# Nanobody substitutions against holo-[acyl-carrier-protein] synthase

The target was holo-[acyl-carrier-protein] synthase from a Marinimicrobia bacterium.

Target sequence: MMFIGTDIVDVSRIDLLRKKYNLSFLCRVFSNNEINIVQKKDIKVRSIHYSGKFAAKEAAKKALMSAGLVNNIFFKNIEILNKYNGEPYIIINNNFNKDIIKDFKVSISHTNNYAIANTILQLV

Starting nanobody, numbered sequentially along the chain: QVQLVESGGGLVQAGGSLRLSCAASGFTYRVWRMEWYRQAPGKEREGLAYIYTDGHGTRYADSVKGRFTISRDNAKNTVYLQMNSLKPEDTAVYYCNVLERVTEGFAFKYWGQGTQVTVSA

Computed backbone of the complex, before any changes:
């Protein structure tokens, strides 16, 4: 059984939230690891990369909810980190029944204006 | 059940050293990455160091680079943090966490309960 999550994010909205709330916004949504990854990038592209991770968190949440694995989950409990080769991967900090998950994949793409993420959740 | 047990915390004078340990057990899948964090009163939890179990090495935060060393047991599932040249600013609760890798794209994260480190002037 496979479940798909998709989300698209307007980069300008993320940029506005960062300007208005700065660290308060970032710490509410993103983990320290996620912030550290994005903060290493050129300042001009940080909102783009935050938007990508935000879209990925939304897409992952949608896939989990569609599979009936969670009713709700906080964004900080879904981390989108990078492998040593740069590929994104999903970390879940929540104790639901993990033994029924065969695989969980994420892909992220963006322009200057929009970020999109897709997730595929495969159950055993 | 996954269990993480931190130990080795305590009171030490500035300039001193401590070694923290985190013993991890109860995993169904492979332990992939082990990490150390700390949290001082009123502050956000800060990532300090992590180590991959598959040979991809270690990483350190700038605040502790050169003073702290992360390592793990050859038998795996135990991670250490050697803390040298300790400063009063290092006073915090120190936490380990572990990433259990289910697939190439997916992991679970588990946290320990923490161990107190206090550095006196």
């Amino acid at each position: 059984m496979m479940f798909i999550g998709t989300d698209i994010v307007d980069v300008s909205r993320i940029d506005l939230l960062r300007k208005k709330y700065n660290l308060s916004f970032l710490c509410r949504v993103f983990s320290n690891n996620e912030i550290n990854i994005v903060q290493k990038k050129d300042i001009k592209v940080r909102s783009i990369h935050y938007s990508g991770k935000f879209a990925a968190k939304e897409a992952a949440k949608k896939a989990l909810m569609s599979a009936g694995l969670v009713n709700n989950i906080f964004f900080k409990n879904i981390e989108i980190l990078n492998k040593y080769n740069g590929e994104p991967y999903i970390i879940i900090n929540n104790n639901f029944n993990k033994d029924i998950i065969k695989d969980f994949k994420v892909s992220i793409s963006h322009t200057n204006n929009y970020a999109i993420a897709n997730t595929i959740l495969q159950l055993v | 059940q996954v269990q993480l047990v931190e130990s080795g915390g305590g009171l030490v004078q500035a300039g001193g050293s401590l070694r923290l340990s985190c013993a991890a057990s109860g995993f169904t899948y492979r332990v992939w990455r082990m990490e150390w964090y700390r949290q001082a009163p009123g502050k956000e939890r800060e990532g300090l160091a992590y180590i991959y179990t598959d040979g991809h090495g270690t990483r350190y935060a700038d605040s502790v680079k050169g003073r702290f060393t992360i390592s793990r047991d050859n038998a795996k599932n135990t991670v250490y943090l050697q803390m040298n040249s300790l400063k009063p600013e290092d006073t915090a609760v120190y936490y380990c966490n572990v990433l259990e890798r289910v697939t190439e794209g997916f992991a679970f994260k588990y946290w320990g309960q923490g161990t107190q480190v206090t550095v006196s002037a």

All structures and outcomes below came from a structure prediction model, not from measurement, so real binding may differ.

## CDR3 along the target's strands

The first candidate carried p.Leu99Arg in CDR3, and its predicted affinity decreased sharply. The binder's leucine had rested against target Ile91, whereas the arginine variant could not be placed reliably. A long, positively charged side chain may have been hard to accommodate beside that nonpolar strand residue. The starting design remained the current lead.

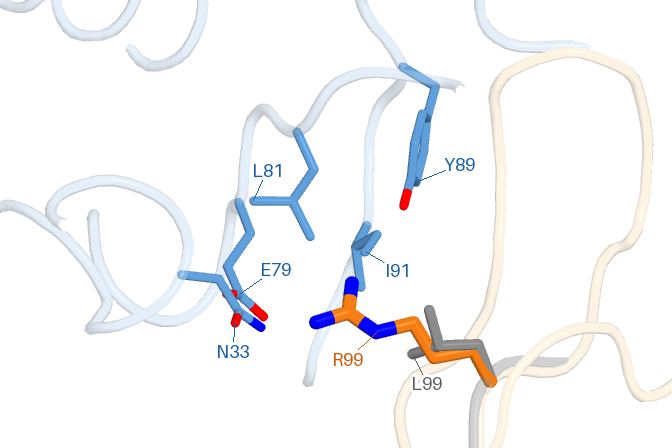
The p.Leu99Arg variant is laid onto the earlier design's pose near target Tyr89 and Ile91, with the old side chain gray, the new one orange and target residues blue. In every panel, a dashed line is a polar contact in that particular model; the text counts only contacts that most of the models share.

Further along CDR3, p.Thr103Lys was predicted to be harmless, though no improvement. Threonine had touched target Asp103 and hydrogen-bonded to it. Lysine gave up the bond but lay against both Asp103 and Lys102 of the target, suggesting that this hydrogen bond was dispensable. The substitution was not kept.

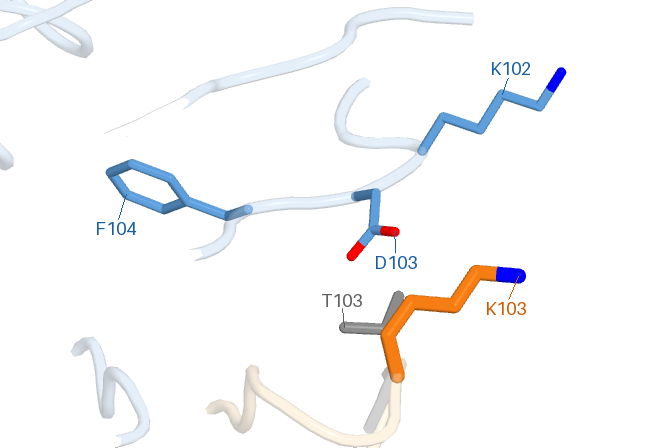
The p.Thr103Lys substitution is shown with target Lys102, Asp103 and Phe104.

With p.Ala107Val, also in CDR3, the nanobody came out behind in the prediction. Alanine's backbone had hydrogen-bonded to the backbones of target Ile90 and Ile92, as neighboring strands do in a sheet. The model settled on no clear arrangement for valine. Although valine generally suits strands, its branched side chain may have crowded this close pairing.

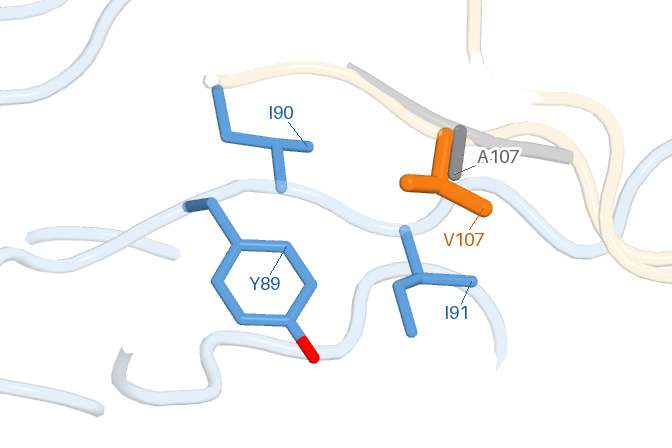
The p.Ala107Val substitution is shown beside target Tyr89, Ile90 and Ile91.

## CDR2 and the Tyr84 loop

The CDR2 substitution p.Tyr52Phe left predicted affinity about the same. Tyrosine had leaned on target Tyr84, while phenylalanine, lacking the hydroxyl, made no consistent target contact. Elsewhere, binder Thr28 gained hydrogen bonds to target Lys98 and Asp99, while binder Leu99 left target Ile91 and binder Tyr110 lost its bond to target Lys98. These shifts may have balanced out, and the current lead stood.

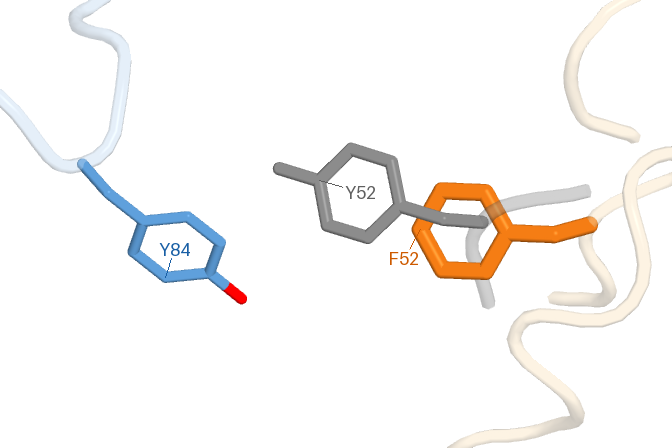
The p.Tyr52Phe substitution is shown next to target Tyr84.

## The CDR3 tip and returning strand

Back in CDR3, p.Thr103His was predicted to be harmful. Threonine's contact with target Asp103 gave way to an uncertain binding position. Since lysine had shed the hydrogen bond at no apparent cost, histidine's rigid ring seemed the likelier problem.

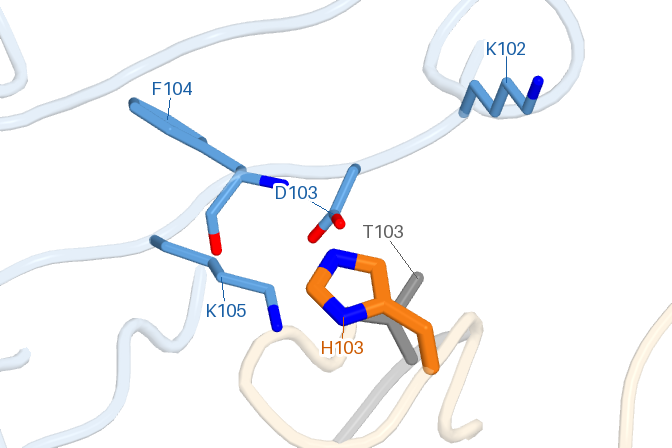
The p.Thr103His substitution is shown with target Lys102, Asp103 and Lys105.

The candidate with p.Phe108Asn in CDR3 was expected to be a weaker binder. Phenylalanine had nestled against target Ile92, Phe96 and Lys98, of which asparagine reached only Lys98. That lysine also lost its salt bridge with binder Glu100 and its hydrogen bond with binder Tyr110. A small polar amide probably covered this largely oily patch poorly.

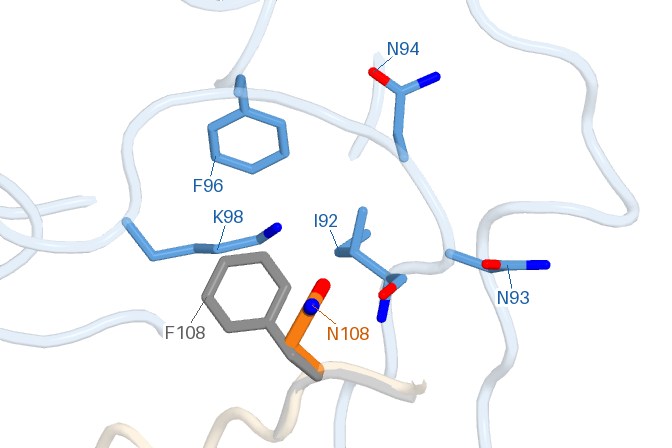
The p.Phe108Asn substitution is shown near target Ile92, Phe96 and Lys98.

One position along, p.Lys109Leu decreased predicted affinity. The binder's lysine had formed a salt bridge with target Glu79, lain across target Ile91 and paired its backbone with target Ile92. No dependable complex emerged with leucine, which could supply nonpolar surface but no charge, so the missing salt bridge was a plausible cause.

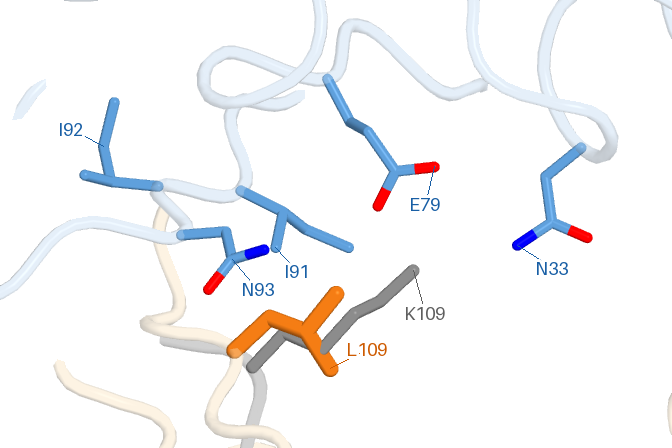
The p.Lys109Leu substitution is shown with target Glu79, Ile91 and Ile92.

In CDR3, p.Phe106Gln came out far behind in the prediction. The phenylalanine ring had sat among target Ile90, Ile92, Ile101 and Phe104, and with glutamine the model could not position the nanobody with confidence. The ring likely served as a hydrophobic anchor that a polar amide could not replace.

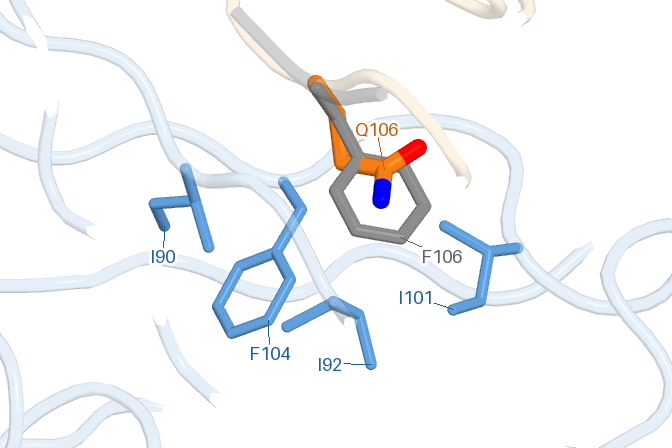
The p.Phe106Gln substitution is shown among target Ile90, Ile92, Ile101 and Phe104.

Near the start of CDR3, p.Leu99Gln made little difference to predicted affinity. Glutamine preserved leucine's contact with target Ile91 and added a hydrogen bond to target Tyr89. The site thus appeared to tolerate polarity, pointing to charge or length as arginine's difficulty. Leucine stayed in the current lead.

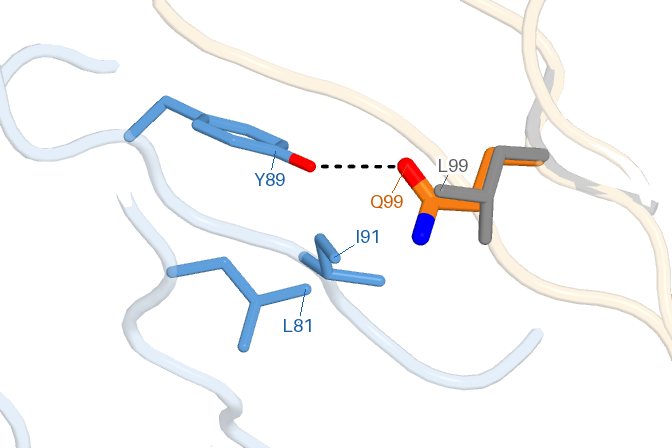
The p.Leu99Gln substitution is shown beside target Leu81, Tyr89 and Ile91.

At the CDR3 tip, p.Thr103Tyr was predicted to be very harmful. Where threonine had fitted against target Asp103, tyrosine left the whole placement in doubt. Taken with histidine and lysine, this suggested that the site could take a flexible chain but struggled with rings, especially large ones.

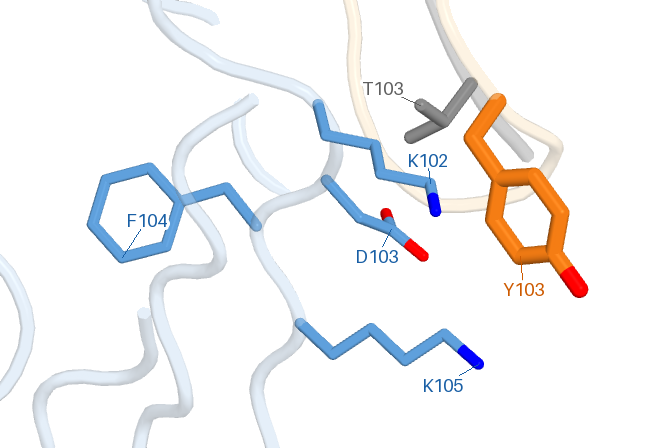
The p.Thr103Tyr substitution is shown with target Lys102, Asp103 and Lys105.

For p.Lys109Tyr in CDR3, the expectation was a much weaker binder. The model found no trustworthy arrangement to replace lysine's contacts with target Glu79, Ile91 and Ile92. Like leucine, tyrosine could not form the salt bridge, and its bulk may also have disturbed the backbone pairing.

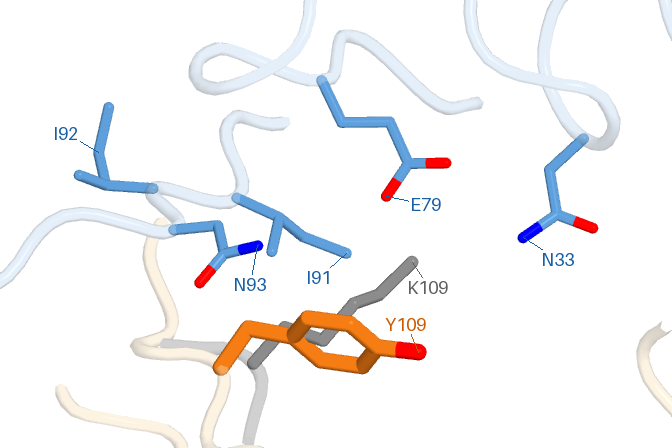
The p.Lys109Tyr substitution is shown near target Glu79, Ile91 and Ile92.

The neighboring substitution p.Phe108Ile came out ahead in the prediction. Isoleucine gave up phenylalanine's contact with target Ile92 but retained those with target Phe96 and Lys98. Meanwhile, binder Val102 met target Lys98, and binder Phe106 reached target Phe96. Unlike asparagine, isoleucine kept the site hydrophobic, and its smaller size may have let the loop settle more closely. This candidate became the current lead.

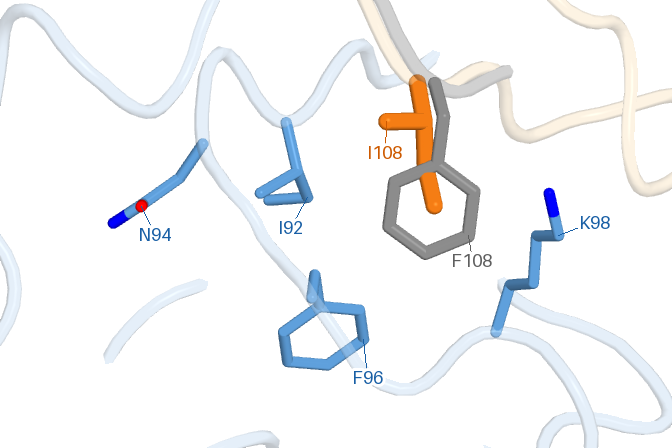
The p.Phe108Ile substitution is shown with target Ile92, Phe96 and Lys98.

Adding p.Gly105Ala to that lead's CDR3 decreased predicted affinity. Alanine maintained glycine's backbone hydrogen bonding to target Ile90 and also touched target Lys105. However, binder Glu104 lost a salt bridge with target Lys83, and binder Phe106 slipped off target Phe96. Even a methyl group may have shifted the loop, so glycine was retained.

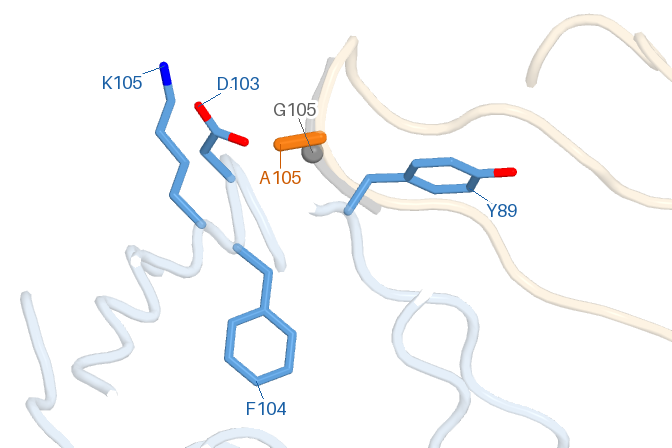
The p.Gly105Ala substitution is shown beside target Tyr89, Phe104 and Lys105.

## The surface around Lys83, Tyr84 and Tyr89

In CDR2, p.Tyr52Glu was predicted to be helpful. Glutamate only grazed target Tyr84, where tyrosine had made fuller contact, and binder Arg33 gained a hydrogen bond to target Asn33. As with phenylalanine, giving up the Tyr84 contact seemed to cost little. Glutamate's own contacts did not explain the gain, which may have been indirect. The current lead now carried both Glu52 and Ile108.

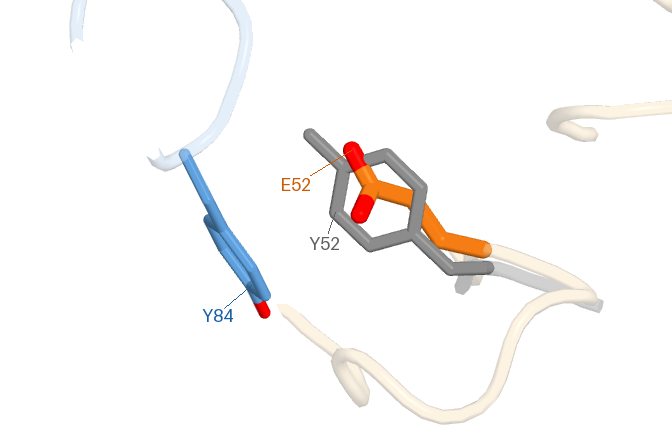
The p.Tyr52Glu substitution is shown next to target Tyr84.

With p.Arg101Glu in CDR3, predicted affinity increased greatly. Arginine had held a positive charge close to target Lys83. Glutamate formed a salt bridge with that lysine, and both touched and hydrogen-bonded to target Tyr89. Binder Trp32 also reached target Ile91.

Not every shift looked favorable: binder Glu104 lost its bonds to target Lys83 and approached the like-charged target Glu87, while binder Arg30 drew near target Lys83. Turning repulsion into attraction at position 101 apparently outweighed these costs, and the substitution joined the current lead.

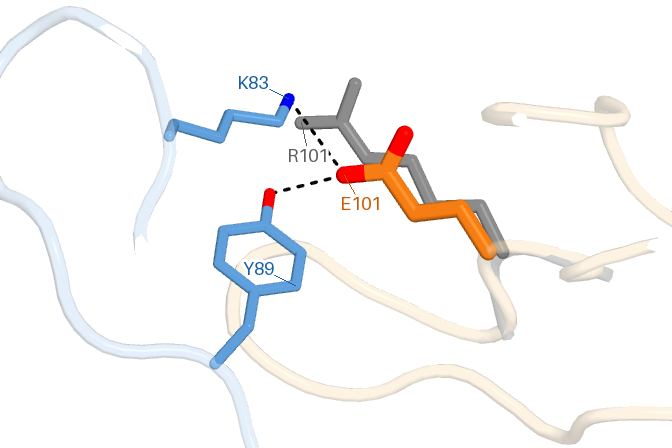
The p.Arg101Glu substitution is shown with target Lys83 and Tyr89.

The candidate with p.Gly105Pro in CDR3 was expected to be a far weaker binder. Proline kept a backbone bond to target Ile90 and pressed against target Tyr89 and Lys105, but lost glycine's hydrogen bond to Tyr89. Binder Glu104 traded contact with target Glu87 for a salt bridge with target Lys83. Proline has a constrained backbone and no amide hydrogen, and together with alanine it suggested that this spot needed glycine's small size or flexibility. It was not kept.

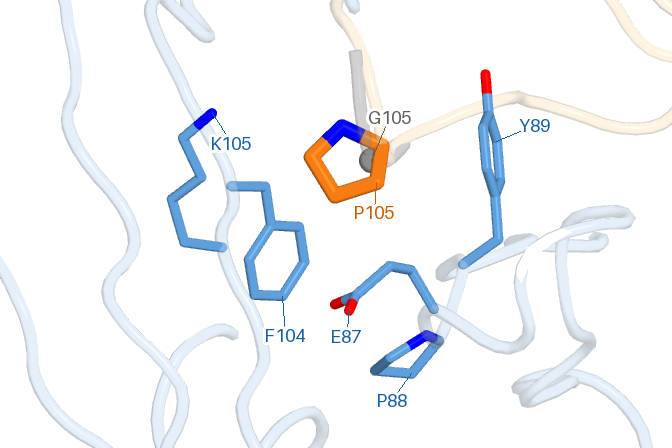
The p.Gly105Pro substitution is shown near target Glu87, Tyr89 and Lys105.

## The complex as a whole

The best design combined p.Tyr52Glu, p.Arg101Glu and p.Phe108Ile. It came out far ahead of the starting nanobody in the prediction, with a confidently modelled interface.

Final sequence: QVQLVESGGGLVQAGGSLRLSCAASGFTYRVWRMEWYRQAPGKEREGLAYIETDGHGTRYADSVKGRFTISRDNAKNTVYLQMNSLKPEDTAVYYCNVLEEVTEGFAIKYWGQGTQVTVSA

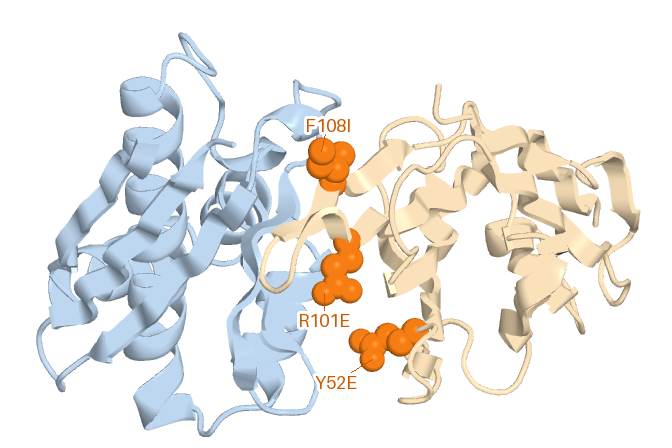
The whole final complex is shown with the target pale blue, the binder pale orange and the side chains that differ from the start as orange spheres.

## What this target wants from a binder

The predictions favored a CDR3 that paired its backbone with target Ile90 and Ile92, using small residues at binder Gly105 and Ala107. Beside that pairing, they favored binder Phe106 in the hydrophobic cluster of target Ile90, Ile92, Phe96, Ile101 and Phe104, and a compact nonpolar Ile108 against target Phe96 and Lys98.

Around this core, the model preferred complementary charges: binder Glu101 facing target Lys83, and binder Lys109 facing target Glu79. Binder position 99 accepted leucine or glutamine, position 103 accepted threonine or lysine, and position 52 did best with glutamate, for unclear reasons.

On the binder, the predictions argued against arginine at 99 or 101, rings at 103, added bulk at 105 or 107, polar amides at 106 or 108, and uncharged replacements for Lys109.